# Antibody variants against a DUF2147 domain-containing protein

Target, a DUF2147 domain-containing protein from Hyphomicrobiales: MRIHKTSARAALFGFATLAFACTGSALAQDVSGTWLRDTGASRVRFAKCGEAMCGMLAWLKDTNGPAKVGQRIFYDMKPSGAGKWSGSAFNPEDGKTYSGTMSLSGDILTTSGCVLGGMICRSVKWSRAN

Starting antibody Fv, with each chain numbered sequentially: VH: QVQLQESGPGLVKPSETLSLTCTVSGFSVSDDGWHWVRQAPGKGLEWLGVIDKSRETFYNTPFTSRLTISVDTSKNQFSLKLSSVTAADTAVYYCARFIPSYADHWGQGTLVTVSS VL: EIVLTQSPDFQSVTPKEKVTITCRASQSVVSKLHWYQQKPDQSPKLLIKHASTLQSGIPSRFSGSGSGTDFTLTINSLEAEDAATYYCQQGNDYSLTFGQGTKLEIK

Predicted structure:
């Protein structure tokens, strides 16, 4: 009686197919997840936002400054080369939006907020958290 | 090989405008970022500002109201104007090429004295 | 603005000895910290870029190290021609800044 009820397992088979389709290219989008600043002072979480990547502050060592947990710092980060993204970066300290870039090399993510088409940048290094 | 040479008056009266030109050879001013840096006698180096290939400028905060940097592509030159000068603006002025965060080429420098 | 503080301001040194100059940044500059040599009446000359990368044509007795806020320039066997003023410069902010300089003289 248990064998001919394999039709109920067809629904489980559909979940496995969706899981493979959803995860088949996860390695190509290796920036997703939580990242710890090289100083240890903050964490940023990158996740999909539409067809791009967005980064928000996930944790702050010091909560008394202008930066707030949950604040989106990186916007509309789209692929711009192998292991590279470009979009917008918001600086909570001055309230201004800059040209944003990021690059992934091994386990180190470098994010930047730039002016003058990338000529002048403030950059931050991150390591994977967890 | 890239070479930079500053030119302009060595003496400027107080309240007038300091004007300098940097002539670039061996490279086009239409590329990279072109910077001015100064050094008061016996003092350290002070960054003034930059002009990029899109003619956008970024100035050091103390100079935002007095400084203008411009480019003349037909002469392969970029220029500095500093208005309302005082004796505190007496310095050696350098033009430099940065790539993009450090300077790999410097002019020889030109002394500008602000004196009545 | 990122303030760069060099130490020492001045040092009289004996040839062949090792010299260490430090640069401390008020905020992280990651590795965008560069070193220049300036001899009297000359323009600055790039020695080290990106904290530790030796510029082409610079003698190997010069080296740099550090990241974040603390950086060091080392001259491993001082030569008489190394008498000069040395500047650190950061390029990780919207205003570029230099350290106050370290003057080396030969004893």
């Amino acid at each position: 009686m248990r064998i001919h009820k394999t039709s109920a397992r067809a629904a489980l088979f559909g979940f496995a197919t969706l899981a493979f389709a959803c995860t088949g290219s996860a390695l190509a989008q290796d920036v997703s997840g939580t990242w710890l600043r090289d100083t240890g002072a903050s964490r940023v979480r990158f996740a999909k936002c539409g067809e791009a990547m967005c980064g928000m502050l996930a944790w702050l060592k010091d909560t008394n400054g202008p930066a707030k947990v949950g604040q989106r710092i990186f916007y509309d980060m789209k692929p711009s080369g192998a292991g590279k993204w470009s979009g917008s970066a918001f600086n909570p300290e001055d309230g201004k939006t800059y040209s944003g870039t990021m690059s992934l090399s091994g386990d180190i993510l470098t994010t930047s907020g730039c002016v003058l088409g990338g000529m002048i940048c403030r950059s931050v290094k991150w390591s994977r958290a967890n | 090989q890239v070479q930079l040479q500053e030119s302009g008056p060595g003496l400027v009266k107080p309240s007038e405008t300091l004007s300098l030109t940097c002539t670039v050879s061996g490279f086009s001013v239409s590329d990279d970022g072109w910077h001015w840096v100064r050094q008061a006698p016996g003092k350290g180096l002070e960054w003034l500002g930059v002009i990029d290939k899109s003619r956008e400028t970024f100035y050091n905060t103390p100079f935002t109201s007095r400084l203008t940097i411009s480019v003349d592509t037909s002469k392969n030159q970029f220029s500095l104007k500093l208005s309302s000068v005082t004796a505190a603006d007496t310095a050696v002025y350098y033009c430099a090429r940065f790539i993009p965060s450090y300077a790999d080429h410097w002019g020889q420098g030109t002394l500008v004295t602000v004196s009545s | 603005e990122i303030v760069l503080t060099q130490s020492p301001d001045f040092q009289s040194v004996t040839p062949k000895e090792k010299v260490t100059i430090t640069c401390r940044a008020s905020q992280s500059v990651v590795s965008k910290l560069h070193w220049y040599q300036q001899k009297p009446d000359q323009s600055p000359k790039l020695l080290i870029k990106h904290a530790s990368t030796l510029q082409s044509g610079i003698p190997s007795r010069f080296s740099g190290s550090g990241s974040g806020t603390d950086f060091t320039l080392t001259i491993n066997s001082l030569e008489a021609e190394d008498a000069a003023t040395y500047y650190c410069q950061q390029g990780n902010d919207y205003s570029l800044t230099f350290g106050q300089g370290t003057k080396l003289e030969i004893k």

All structures and binding outcomes here are computed predictions, not assay measurements.

## The light-chain loops along the target strands

Round 1. True or false: the light-chain N92S variant binds less tightly than the starting design.

Result: True, predicted binding is far weaker. Light-chain N92, in CDR-L3, rests against target R122 and S123 and hydrogen-bonds to the S123 backbone. Serine may be too short to reach it, though the variant has no reliable pose.

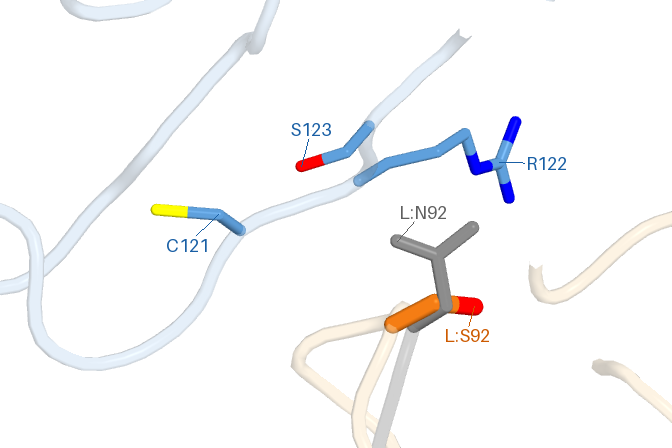
Light-chain N92S overlaid on the earlier pose near target R122 and S123, with the old side chain gray, the new one orange and target residues blue. The close-ups each come from a single predicted structure, whose polar contacts are dashed; the discussion ignores those that don't recur across predictions.

Round 2. Is there any binding penalty from light-chain N92W?

Result: Yes, a large predicted penalty. The new contacts are uncertain, but tryptophan replaces a compact amide with a bulky ring that probably cannot meet the target backbone in the same way.

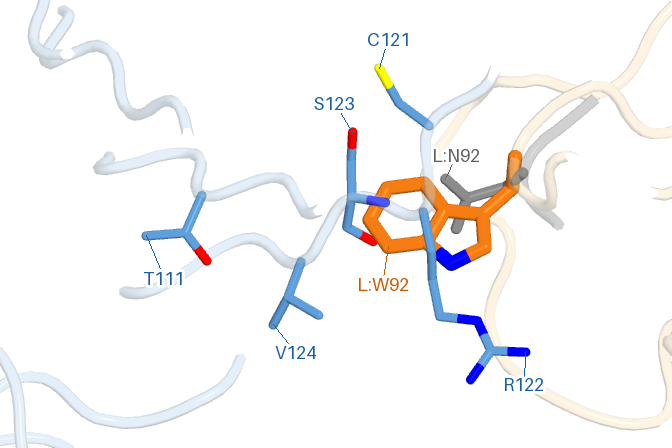
Light-chain N92W overlaid on the earlier pose near target R122, S123 and V124.

Round 3. Does light-chain V30L + G91R + Y94K disrupt association with the target?

Result: Yes, modelled association suffers severely. Light-chain V30 contacts target S123 and K125, while light-chain G91 grazes target C121. Light-chain Y94 nestles among target Y98, G113, I120 and R122 and hydrogen-bonds to the G113 backbone. Trading that ring for a positive charge beside an arginine looks costly, but the pose is unresolved and no single edit can be blamed.

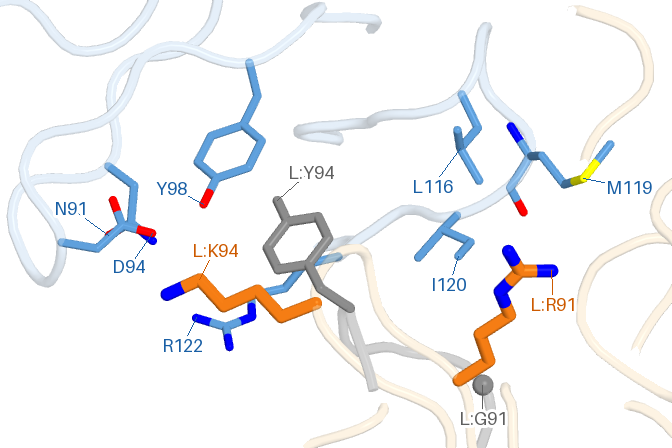
Light-chain G91R + Y94K overlaid on the earlier pose near target Y98, I120 and R122.

## The hydrophobic patch and its light-chain border

Round 4. With heavy-chain G33E + E56I + F58D, would the antibody hold on more firmly?

Result: No, its predicted grip is far looser. Heavy-chain G33 and E56 only brush target M119 and L116, respectively, whereas heavy-chain F58 covers target V115, L116 and I120. No dependable pose emerges; placing new acidic groups by this greasy patch is a plausible cause.

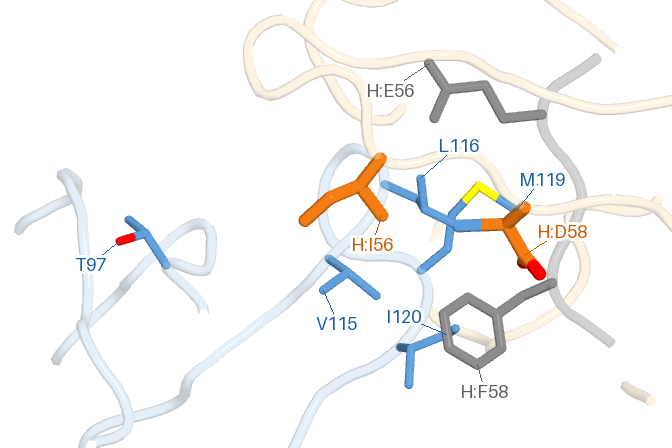
Heavy-chain E56I + F58D with target V115, L116 and I120.

Round 5. Does heavy-chain D52I weaken binding?

Result: Yes, predicted binding falls sharply. Heavy-chain D52, in CDR-H2, lies against target L116 and M119. Isoleucine would seem to suit those neighbors, yet the variant cannot be placed reliably. The contacts do not explain the loss.

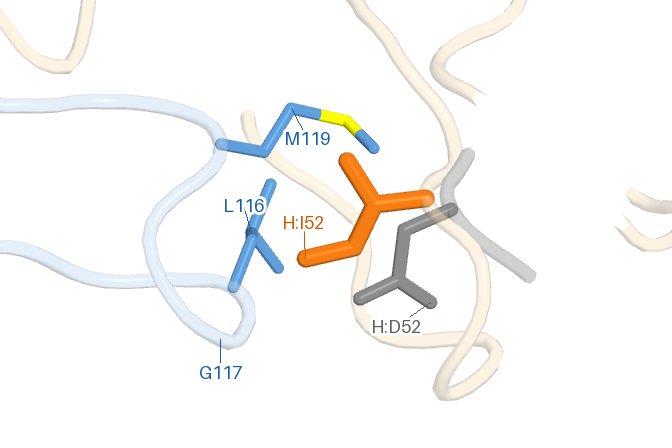
Heavy-chain D52I overlaid on the earlier pose near target L116, G117 and M119.

Round 6. How does heavy-chain G33R + D52L + light-chain Y94E fare against the current lead?

Result: It is predicted to fare much worse. The heavy-chain edits alter residues beside target M119, while the light-chain edit removes the tyrosine ring next to target Y98. Any of them could contribute, and the new contacts are unknown.

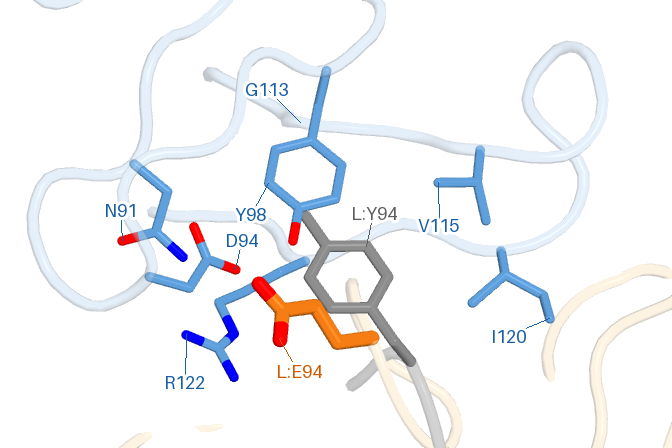
Light-chain Y94E overlaid on the earlier pose near target Y98, G113 and R122.

Round 7. True or false: light-chain G91Y binds less tightly than the current lead.

Result: True, computed binding is weaker. The glycine makes only glancing contact with target C121. A large aromatic ring may crowd or reshape CDR-L3, although there is no trustworthy pose to check.

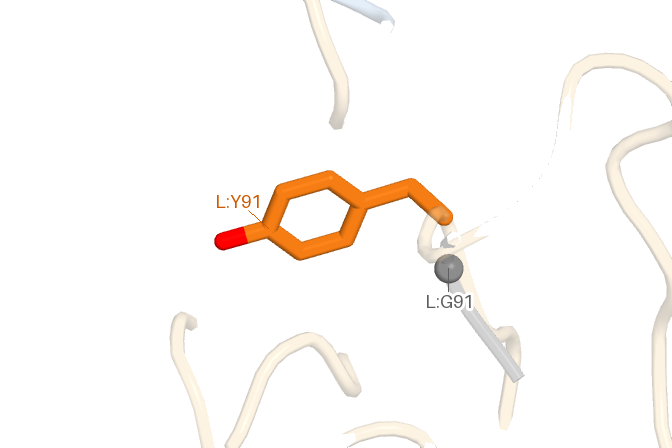
Light-chain G91Y, with no target residue close enough to be drawn.

Round 8. Is there any penalty from heavy-chain D52E + light-chain N92D + Y94F?

Result: Yes, a steep predicted one. These conservative-looking edits lengthen the acid beside target M119, put a charge by target S123 and remove the tyrosine hydroxyl. Both backbone hydrogen bonds, to target S123 and G113, could suffer, but the pose is uncertain and the effects cannot be separated.

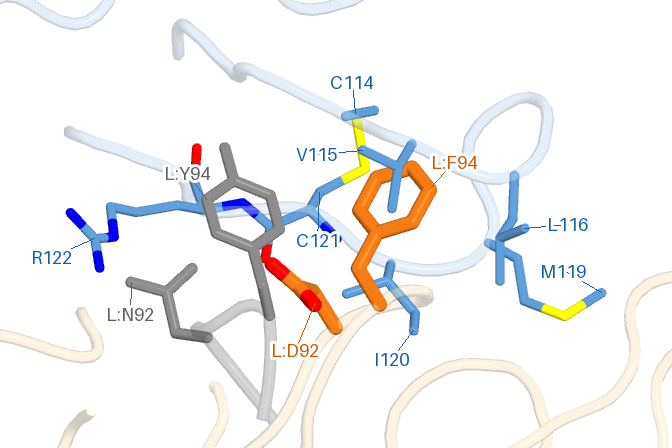
Light-chain N92D + Y94F overlaid on the earlier pose near target I120, C121 and R122.

Round 9. Does heavy-chain F58L disrupt association?

Result: No, predicted association is greatly promoted, and this variant replaces the starting design as the current lead. Where phenylalanine touches target V115, L116 and I120, leucine keeps only I120. The smaller hydrophobic side chain may let the surrounding loops seat better; the contacts alone do not explain the gain.

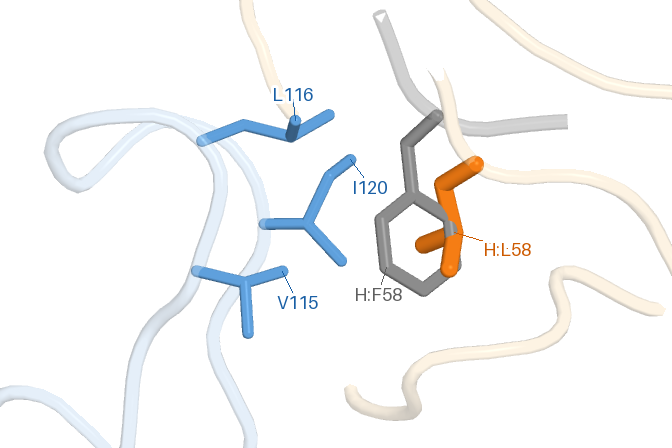
Heavy-chain F58L with target V115, L116 and I120.

## Around target M119 and S123

Round 10. Would heavy-chain P100S + light-chain V30L + G91P hold the target more firmly?

Result: Yes, the modelled hold is firmer, and all three edits join the current lead. In CDR-H3, heavy-chain P100 leans on target M119, whereas serine hydrogen-bonds to that residue's backbone. Unlike proline, serine can donate hydrogen bonds.

Light-chain L30 keeps valine's contacts with target S123 and K125, and light-chain P91, like glycine, only skims target C121. Packing against target I120 passes from light-chain Y94 to light-chain L96. The new hydrogen bond is an appealing explanation, but credit belongs to the combination.

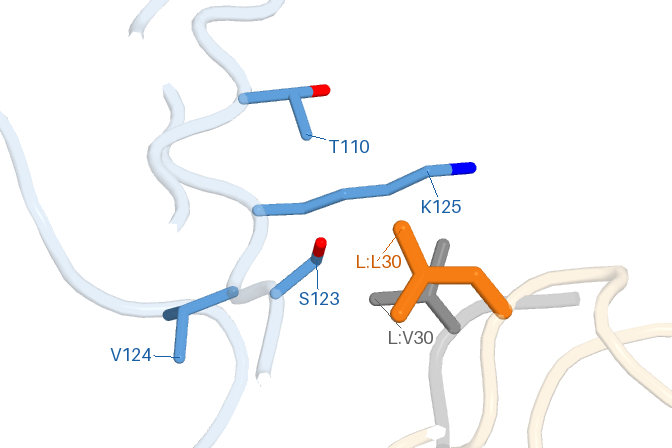
Light-chain V30L with target T110, S123 and K125.

Round 11. Does heavy-chain G33V weaken binding?

Result: Yes, binding is predicted to weaken. In CDR-H1, valine presses against target M119, which glycine hardly reaches, but heavy-chain S100 loses its hydrogen bond to that residue's backbone. The added packing apparently does not repay the loss.

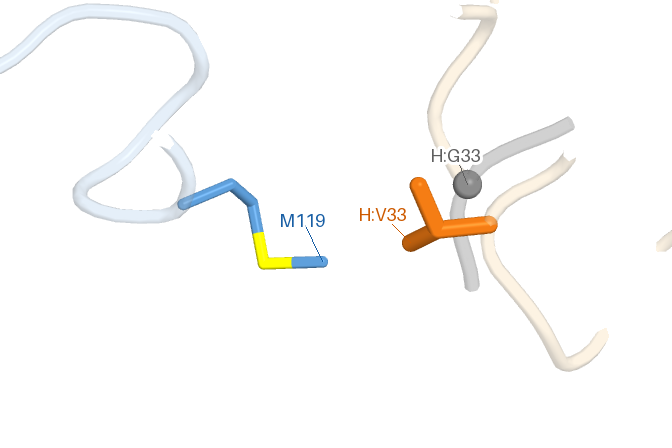
Heavy-chain G33V with target M119.

Round 12. How does light-chain N92Q compare with the current lead?

Result: It fares worse in the prediction. Glutamine keeps the contact with target R122 and the hydrogen bond to the target S123 backbone, and adds packing on S123. Elsewhere, heavy-chain D52 loses its packing against target M119. Perhaps accommodating the longer amide shifts the antibody.

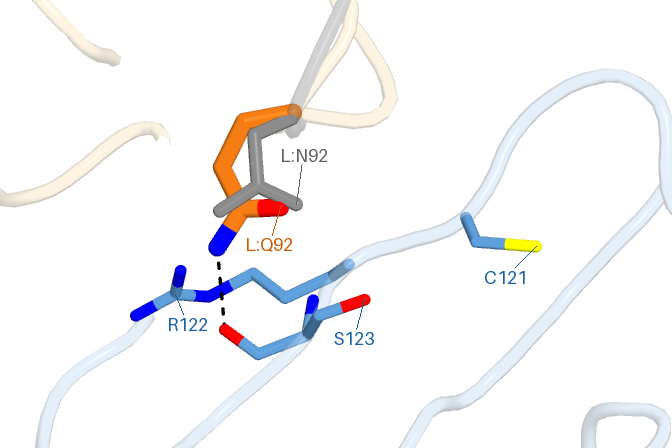
Light-chain N92Q near target C121, R122 and S123, with the earlier antibody overlaid on the new pose.

Round 13. True or false: light-chain K32I binds less tightly than the current lead.

Result: True, by a wide predicted margin. Light-chain K32, in CDR-L1, hydrogen-bonds to target S123 and the backbone of target C121. Isoleucine's short, nonpolar side chain can supply neither bond, which may be why no convincing pose appears.

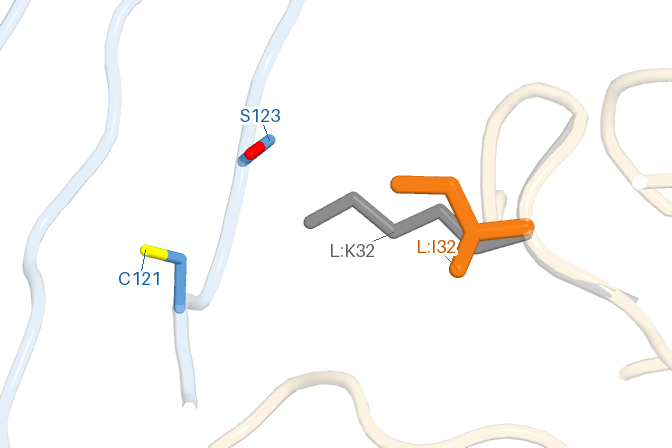
Light-chain K32I overlaid on the earlier pose near target C121 and S123.

## Around target Y98 and G113

Round 14. Does light-chain D93M + Y94E + L96K carry a binding penalty?

Result: Yes, a heavy computed penalty. Light-chain D93 touches the target only lightly in the current lead. Light-chain Y94, however, contacts target Y98, G113, V115, C121 and R122, and light-chain L96 meets target I120. Putting charges at these packed positions probably hurts, though the variant's arrangement is unresolved.

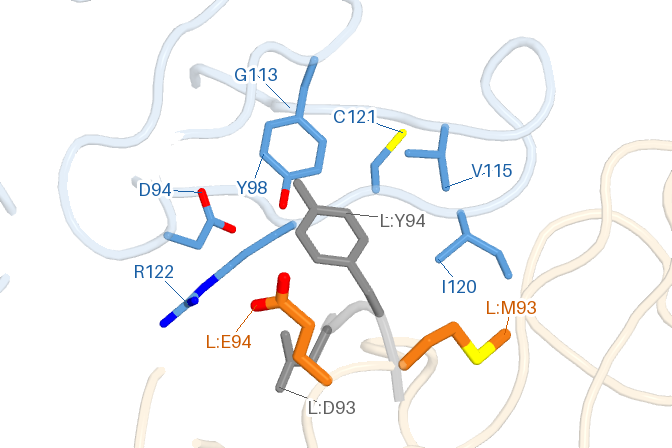
Light-chain D93M + Y94E overlaid on the earlier pose near target Y98, G113 and R122.

Round 15. Does heavy-chain G33D + D52F + light-chain Y94F disrupt association?

Result: Yes, predicted association is badly disrupted. The heavy-chain edits add bulk and move a negative charge near target M119, while the light-chain edit likely removes the hydrogen bond to target G113. Without a reliable pose or separate variants, their shares are unknown.

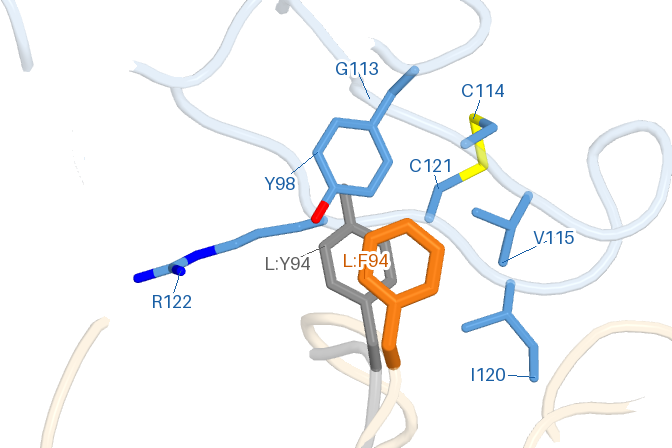
Light-chain Y94F overlaid on the earlier pose near target Y98, G113 and V115.

## The whole interface

The best-ranked design carries heavy-chain F58L + P100S and light-chain V30L + G91P, and is predicted to bind far better than the start.

Its sequence: VH: QVQLQESGPGLVKPSETLSLTCTVSGFSVSDDGWHWVRQAPGKGLEWLGVIDKSRETLYNTPFTSRLTISVDTSKNQFSLKLSSVTAADTAVYYCARFISSYADHWGQGTLVTVSS VL: EIVLTQSPDFQSVTPKEKVTITCRASQSVLSKLHWYQQKPDQSPKLLIKHASTLQSGIPSRFSGSGSGTDFTLTINSLEAEDAATYYCQQPNDYSLTFGQGTKLEIK

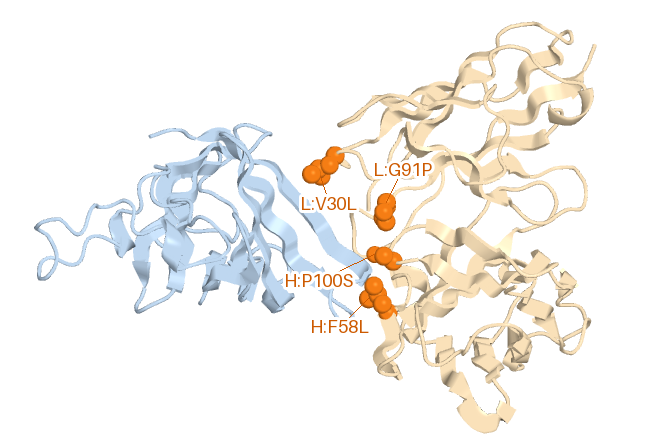
The final complex, with the target pale blue, the antibody pale orange and side chains that differ from the start as orange spheres.

Along the target's strands, the predictions favor hydrogen bonds to the backbone: light-chain K32 to target C121, light-chain N92 to target S123, light-chain Y94 to target G113, and heavy-chain S100 to target M119. Single edits support keeping the lysine and the asparagine, which outranks even glutamine. Support for the tyrosine and serine, as for light-chain L30 and P91, comes only from combinations. Light-chain Q27 also hydrogen-bonds to target R122 in the final model.

At the hydrophobic patch, the predictions favor moderate side chains, with leucines at heavy-chain 58 and light-chain 96 against target I120. More hydrophobic is not always better: aspartate outranks isoleucine at heavy-chain 52, and glycine outranks valine at heavy-chain 33. They disfavor large aromatic rings at light-chain 91 and 92, combinations that put new charges at packed positions, and extra packing gained at the cost of a backbone hydrogen bond.